# Minibinder design against a Caenogastropoda C-type lectin domain-containing protein

Target sequence: MEHVSYLCVFALLFVAANGQQCRDGWTYDAVRGSCYAIPTGAEGNWAEAMGYCSAMSSELAVIESKGEQDFLVNLINKTKASLVHDKDFWIGAVDILEEGVFIWANRLTQVETYFWGQGQPDNAHGRQGCLRMESELGWAWGDGACSSTEYFICEQEAEGR

Starting binder sequence: MSDKEREEFNDFLFRIYIGEVTKEEFLEKIKSMNLIQAKVLAVYGSVLFEKGEDPVVEKLKDLFTKLIESDKDFEKYKDKFLKELEELNK

In silico complex, binder last:
Amino acid sequence: MEHVSYLCVFALLFVAANGQQCRDGWTYDAVRGSCYAIPTGAEGNWAEAMGYCSAMSSELAVIESKGEQDFLVNLINKTKASLVHDKDFWIGAVDILEEGVFIWANRLTQVETYFWGQGQPDNAHGRQGCLRMESELGWAWGDGACSSTEYFICEQEAEGR
Amino acid sequence: MSDKEREEFNDFLFRIYIGEVTKEEFLEKIKSMNLIQAKVLAVYGSVLFEKGEDPVVEKLKDLFTKLIESDKDFEKYKDKFLKELEELNK
């Protein structure tokens, strides 16, 4: 009988028995049933951000409502004191369909509701445009070059109550 | 698209991120890939490997960019792309 098998099963049961909606360091949004994290020690281009969130069993944030947007603006503002740099935050959308038409990359669904900042999108990024929440736009959306190094927001489904 | 197909695509992207996809696996995935998936992969791979020190990776990125730029002719150009990839040196 393998000790590793028992430890894996025990760890899974222990997590479920605790009843936490989000793991430590993640912020719970009860209205959306989601957990969010802003990794304070990590920056990357859009692909690196996506990979980092995937390594955390999560995705780059998907924002589908004003309430979710406002929630994440508040999360950013609460987190900023812990960040070393003044950078923007990648979210999970990329401009690959037609000019100005974005998809949520992990969902493979079209973005239906946008929260553009003033003057956005400006298409200054050339061929590859990715969505970020921008400091100079009050965390409203801007399109940026996907190669830019930024902070990012990870999202995963909350565990049941 | 089914939840299973979406999960398989996301797993594929993650396996690229951690360096666990072979050329053979990549070619097989491309055969079944639709245009939206290909466009996401193109951005993901192009940005993830932007520092392009491997000439084979750089050529792959260039070929794949041309494939997705075919847009509505994607399926026609996919066969050409796969043939060119098979001719690349490892």
């Amino acid at each position: 009988m393998e000790h590793v098998s028992y430890l894996c099963v025990f760890a899974l049961l222990f997590v479920a028995a605790n009843g936490q909606q989000c793991r430590d360091g993640w912020t719970y949004d009860a209205v959306r049933g989601s957990c969010y994290a802003i990794p304070t020690g990590a920056e990357g281009n859009w692909a690196e951000a996506m990979g980092y969130c995937s390594a955390m069993s999560s995705e780059l944030a998907v924002i589908e409502s004003k309430g979710e947007q406002d929630f994440l603006v508040n999360l950013i503002n609460k987190t900023k004191a812990s960040l070393v740099h003044d950078k923007d935050f990648w979210i999970g959308a990329v401009d690959i369909l037609e000019e100005g038409v974005f998809i949520w990359a992990n969902r493979l669904t079209q973005v239906e509701t946008y929260f553009w900042g003033q003057g956005q999108p400006d298409n200054a990024h050339g061929r590859q445009g990715c969505l970020r929440m921008e400091s100079e736009l009050g965390w409203a959306w801007g399109d940026g070059a996907c190669s830019s190094t930024e902070y990012f927001i990870c999202e995963q489904e909350a565990e049941g109550r | 698209m089914s939840d299973k197909e979406r999960e398989e695509f996301n797993d594929f992207l993650f396996r690229i991120y951690i360096g666990e996809v072979t050329k053979e696996e990549f070619l097989e995935k491309i055969k079944s890939m639709n245009l939206i998936q290909a466009k996401v992969l193109a951005v993901y791979g192009s940005v993830l490997f932007e520092k392009g020190e491997d000439p084979v990776v750089e050529k792959l990125k260039d070929l794949f960019t041309k494939l997705i730029e075919s847009d509505k002719d994607f399926e026609k150009y996919k066969d050409k792309f796969l043939k060119e990839l098979e001719e690349l040196n490892k």

All structures and outcomes described here were computed, and none was measured experimentally.

## Helices 1 and 3 across the binding site

The first variant combined N10->K and Y17->V in binder helix 1 with K39->M and V43->A in helix 3, and was predicted to bind far more weakly than its parent, the starting design. In the parent, N10 hydrogen-bonded to target N106, Y17 lay against target G51, K39 hydrogen-bonded to the backbone of target I96, and V43 nestled among target W46, V94, Q128 and C146. The variant could not be placed reliably, but its chemistry suggested losses of both polar bonding and hydrophobic bulk.

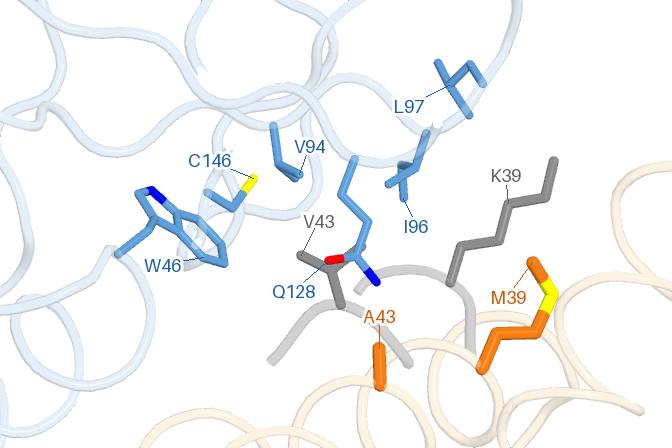
V43->A and K39->M overlaid on the parent's pose near target W46, V94 and I96, with old side chains gray, new ones orange and target residues blue. Dashes in these pictures mark polar contacts in a single prediction; the text goes by what most predictions agree on, which may be fewer bonds.

N10->A, V40->I and Y44->K together were expected to reduce affinity sharply. Alanine could not reproduce N10's side-chain hydrogen bonding, and lysine put a charge where Y44's ring had covered target A47 and M50. V40 had only grazed target I96, I103, A105 and L108. With no dependable model of the complex, these explanations remained tentative.

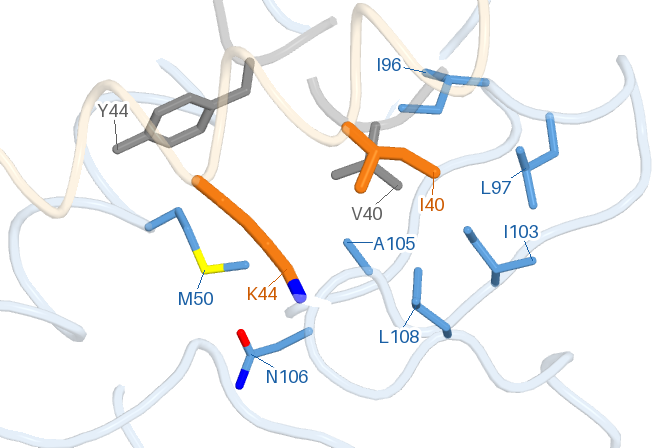
V40->I and Y44->K near target M50, I96 and A105.

A variant carrying Y17->F, L48->I and E69->Q was predicted to bind much more weakly, and its position on the target was uncertain. The replacements removed the hydroxyl of the ring beside target G51, moved the branch point of the side chain touching target A47, and neutralized the helix 4 residue that had formed a salt bridge with target R127.

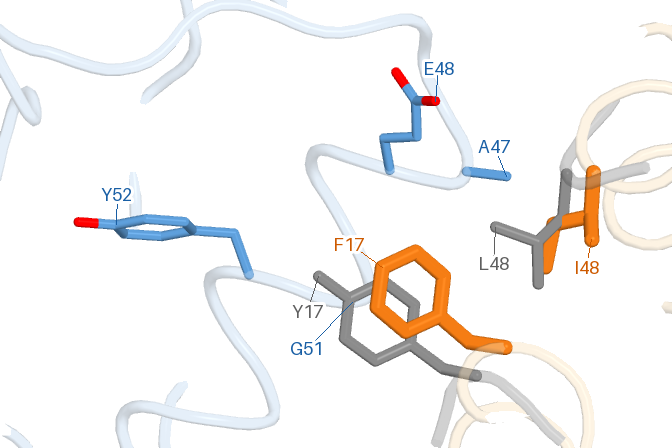
Y17->F and L48->I near target A47, E48, G51 and Y52.

The set N10->Q, E28->K, V43->L and T65->V was predicted to be very harmful. Binder positions 28 and 65, in helices 2 and 4, had made no lasting target contact. The other replacements lengthened side chains that already reached the target, at N106 and around W46. A poorer fit was plausible, although no trustworthy pose emerged to show it.

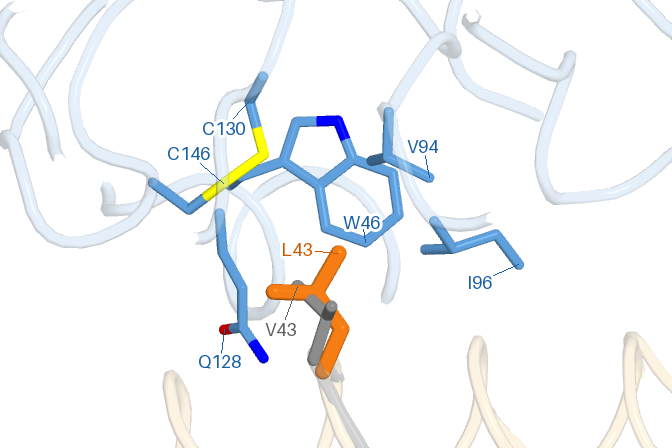
V43->L near target W46, V94, Q128 and C146.

## Helix 3 beside target N45 and A47

L13->W, S46->A and V47->I were expected to hurt greatly. Binder L13 and S46 had only brushed target M50 and Q128, respectively. Binder V47 had sat against target N45, A47 and C146, with its backbone hydrogen-bonded to N45. The variant's binding mode was unresolved, and the larger side chain at either 13 or 47 may have crowded the interface.

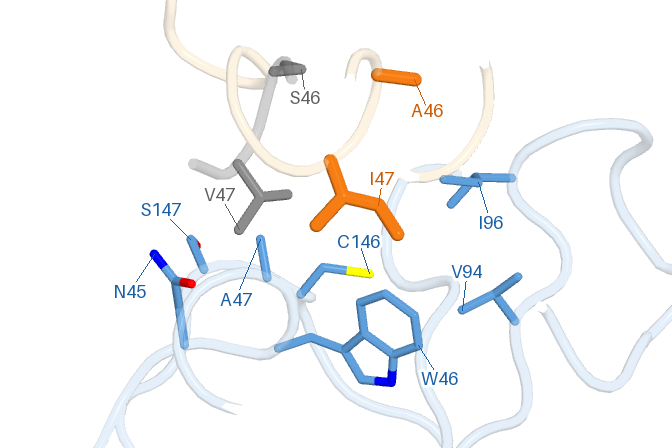
V47->I and S46->A near target N45, W46, A47 and C146.

With R6->I, S46->T, V47->T and I68->L, the binder was predicted to bind more tightly, and this variant became the parent. Binder T47, about the size of valine, kept the backbone hydrogen bond and the same neighbors, and its hydroxyl may have suited the partly polar surroundings. I6 still touched target R107 but no longer N106, and removing a positive charge beside that arginine may have been favorable. Neither T46 nor L68 made a persistent contact. No single replacement could be credited.

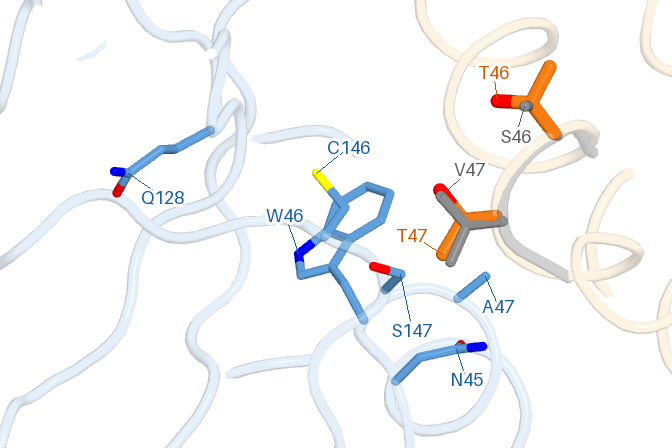
V47->T and S46->T near target N45, A47, Q128 and C146.

Adding E20->K, Y44->F and G52->S was expected to enhance affinity further, and all three were carried into the next parent. Binder F44 rested on target A47 and M50 as tyrosine had, suggesting that this nonpolar patch needed no hydroxyl. Binder positions 20 and 52 lay in loops and engaged the target neither before nor after, so the contacts did not clearly explain the gain.

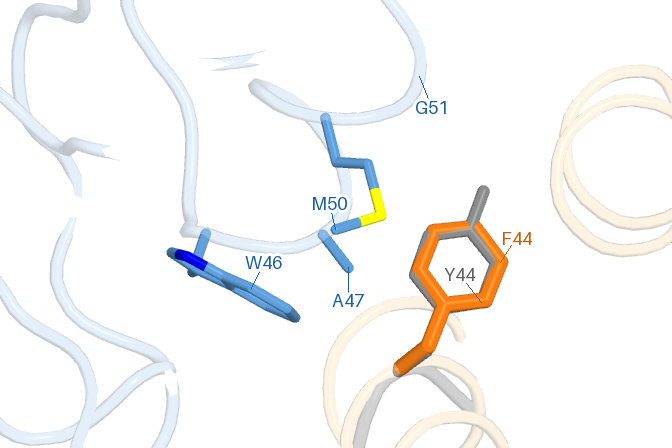
Y44->F near target W46, A47, M50 and G51.

## Helix 1 along target M50 to A55 and A105 to L108

The combination of M1->D, F9->Y, F14->H and Y17->M was predicted to be harmful. Binder D1 gave up methionine's contact with target L108, although Y9 still touched that leucine and binder Q37 moved against it. H14 hydrogen-bonded to target S54 but lost phenylalanine's contact with A55. M17 stayed on target G51, while binder L48 parted from target E48. The new hydrogen bond apparently did not make up for the lost packing.

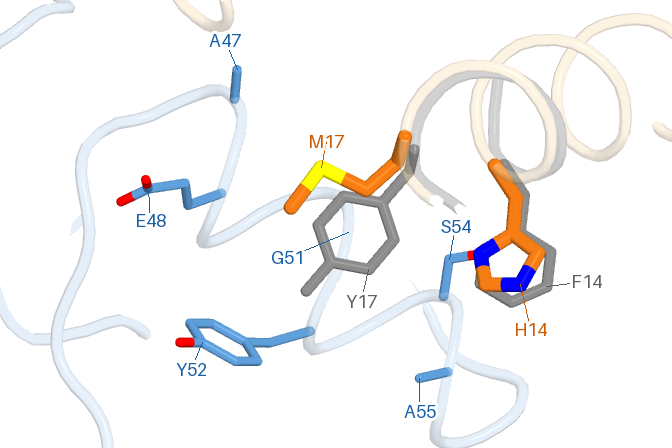
F14->H and Y17->M near target G51, S54 and A55.

A large drop in affinity was expected from F9->R, N10->L, Y17->F and L68->A, and the variant had no well-defined placement. Arginine introduced a charge where F9 had met the hydrophobic target L108, and leucine offered no side-chain hydrogen bond to target N106. The ring beside target G51 lost its hydroxyl, and alanine shortened binder L68, which in this parent leaned on target Q128.

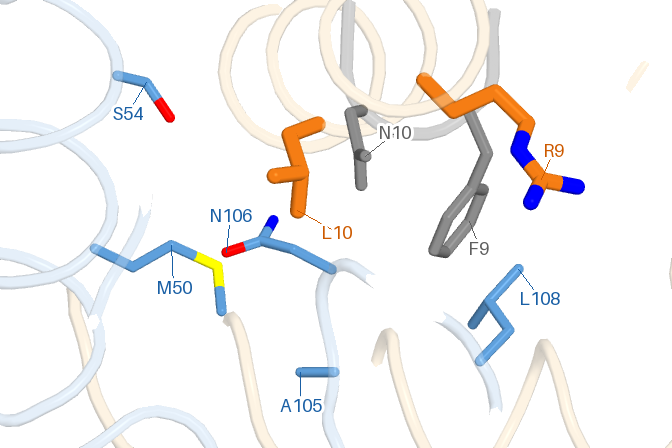
N10->L and F9->R overlaid on the parent's pose near target N106 and L108.

L13->K, Y17->F and E58->K were predicted to be harmless but no improvement, so the parent was kept. Where leucine had skimmed target M50, K13 lay against it and hydrogen-bonded to target N106 and the backbone of A105. F17 touched target Y52 as well as G51, and K58 stayed clear of the target. These gains may have been offset, because binder N10 lost its bond to the N106 side chain and binder V43 lost contact with target W46.

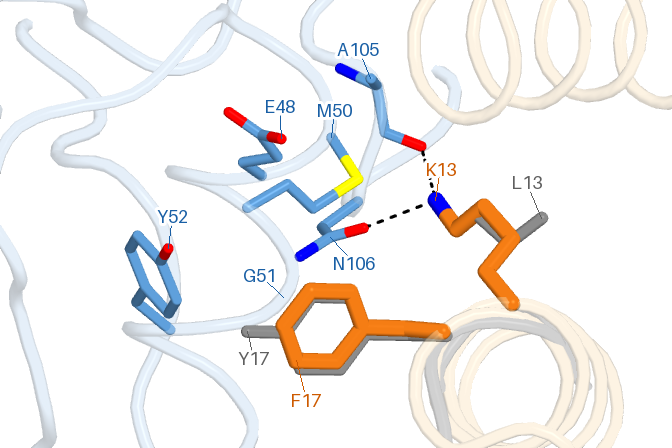
Y17->F and L13->K near target M50, Y52, A105 and N106.

## Contacts around target G51, I96 and N106

The variant with Y17->F, Q37->H, K39->E and L68->M was predicted to bind more weakly. Binder F17 again reached target Y52, H37 sat more firmly against target L108 than glutamine had, and M68 exchanged packing with target Q128 for a backbone hydrogen bond to R127. Binder L48 lost contact with target E48. E39 still touched target I96 but no longer bonded to its backbone. This was a plausible cost, since glutamate cannot donate a hydrogen bond to a carbonyl as lysine can.

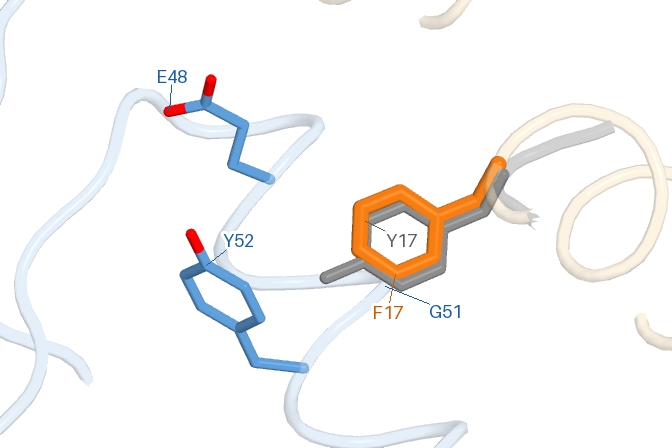
Y17->F near target E48, G51 and Y52.

N10->I, F14->D and K39->N were expected to reduce affinity greatly. Binder I10 and N39 remained against target N106 and I96, respectively, but without the parent's hydrogen bonds. D14 bonded to target S54 at the expense of the ring's packing against S54 and A55, and binder L48 again left target E48. Staying close to the target loops was apparently no substitute for bonding to them.

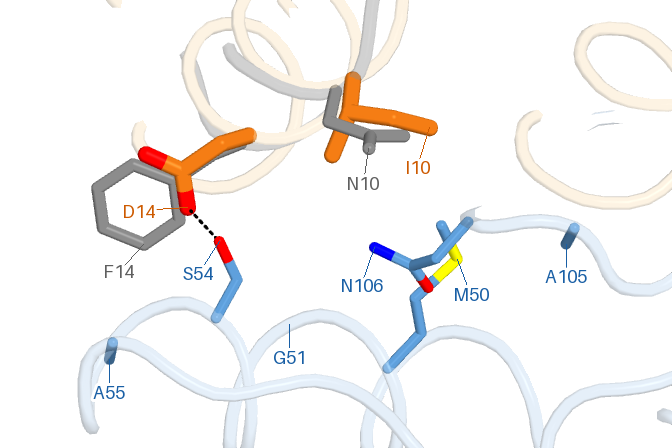
N10->I and F14->D near target S54, A55 and N106.

Much weaker binding was also predicted for I6->L, N10->D and F44->M. Binder L6 added target L108 to its contact with R107. D10 kept a hydrogen bond to the side chain of target N106 but lost the one to its backbone, consistent with the loss of asparagine's donor group. M44 only grazed target A47 and left M50, suggesting that a flexible chain covered this patch less well than a ring. Binder V43 and L48 also lost contact with target V94 and E48, respectively.

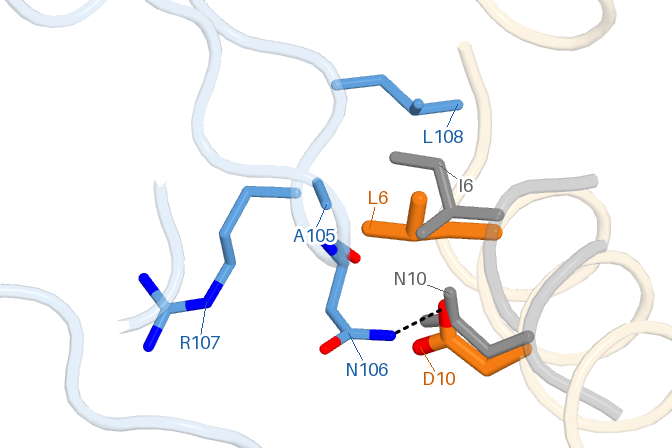
I6->L and N10->D near target N106, R107 and L108.

## Nonpolar side chains in helices 1 and 3

M1->E, V40->Y and F44->I were predicted to be strongly harmful, and no reliable complex was obtained. Glutamate replaced a nonpolar contact with target L108, tyrosine may have been too large where V40 met target A105, and isoleucine removed the ring from target A47 and M50.

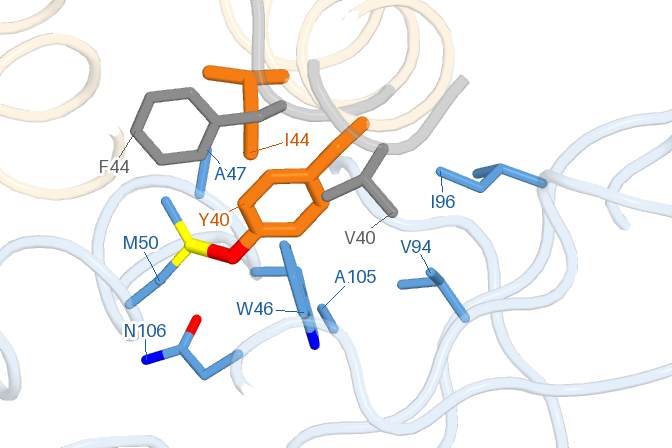
V40->Y and F44->I near target A47, M50 and A105.

L13->K and Y17->F, this time with E86->K, were expected to leave affinity about unchanged and were not carried forward. Binder K13 again lay against target M50 and bonded to A105 and N106, and F17 reached target Y52. K86, in helix 5, remained out of contact. Binder V43 kept its contact with target W46, yet N10 again lost its bond to the N106 side chain, suggesting that K13 displaced an interaction as it added its own.

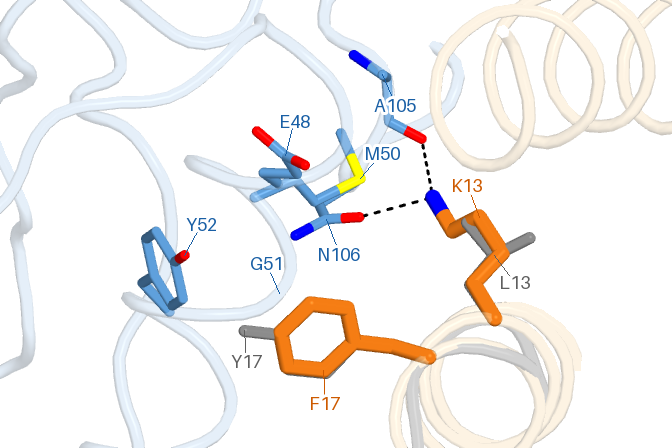
Y17->F and L13->K near target M50, G51, Y52 and N106.

Together, I6->Y, L13->I and V43->A were expected to hurt severely. Binder Y6 touched target R107 and I13 skimmed target M50, much as their predecessors had, and binder Q37 gained contact with target L108. A43, however, reached only target Q128 and no longer W46 or V94. Underfilling this hydrophobic site was the likeliest explanation.

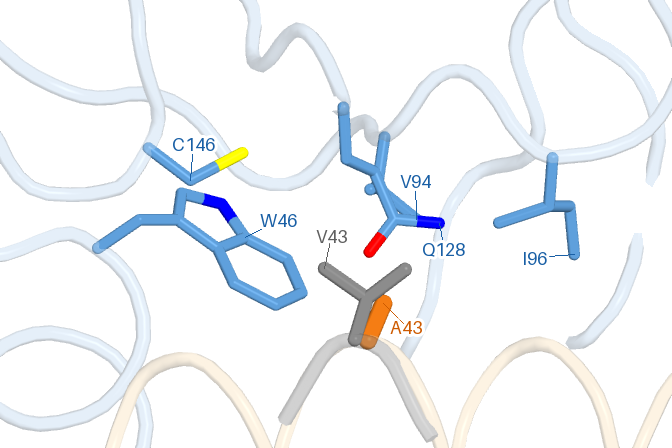
V43->A near target W46, V94 and Q128.

## The resulting interface

The best design carried R6->I, E20->K, Y44->F, S46->T, V47->T, G52->S and I68->L. It had a confidently modelled interface and was predicted to bind more tightly than the starting design.

Final binder sequence: MSDKEIEEFNDFLFRIYIGKVTKEEFLEKIKSMNLIQAKVLAVFGTTLFEKSEDPVVEKLKDLFTKLLESDKDFEKYKDKFLKELEELNK

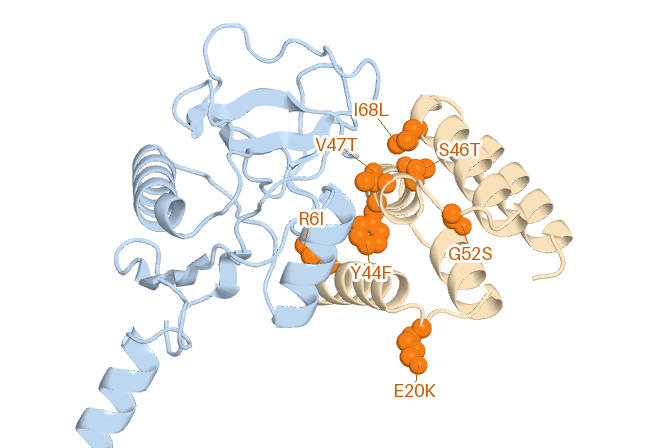
The whole final complex, with the target pale blue, the binder pale orange and side chains that differ from the start shown as orange spheres.

## What the predictions favored

Because replacements always came in groups, each preference was an inference. In binder helix 3, the predictions favored valine at 43 against target W46 and V94, and an aromatic ring at 44 over target A47 and M50. They also favored a compact residue at 47, threonine in the best design, with its backbone bonded to target N45. Lysine at 39 supplied the bond to the target I96 backbone, while V40 and L48 fitted against target A105 and A47.

In binder helix 1, the predictions favored asparagine at 10 for bonding to target N106, and phenylalanine at 14 over target S54 and A55. Nonpolar M1 and F9 covered target L108, I6 met target R107, and either tyrosine or phenylalanine at 17 could lie over target G51. Lysine at 13 was tolerated without a net gain.

The changes to avoid were replacing N10 or K39, resizing V43, enlarging V40, removing the ring at 44, and putting polar or charged residues at 1 or 14. Every variant containing one of these was predicted to bind more weakly, even when it gained contacts elsewhere.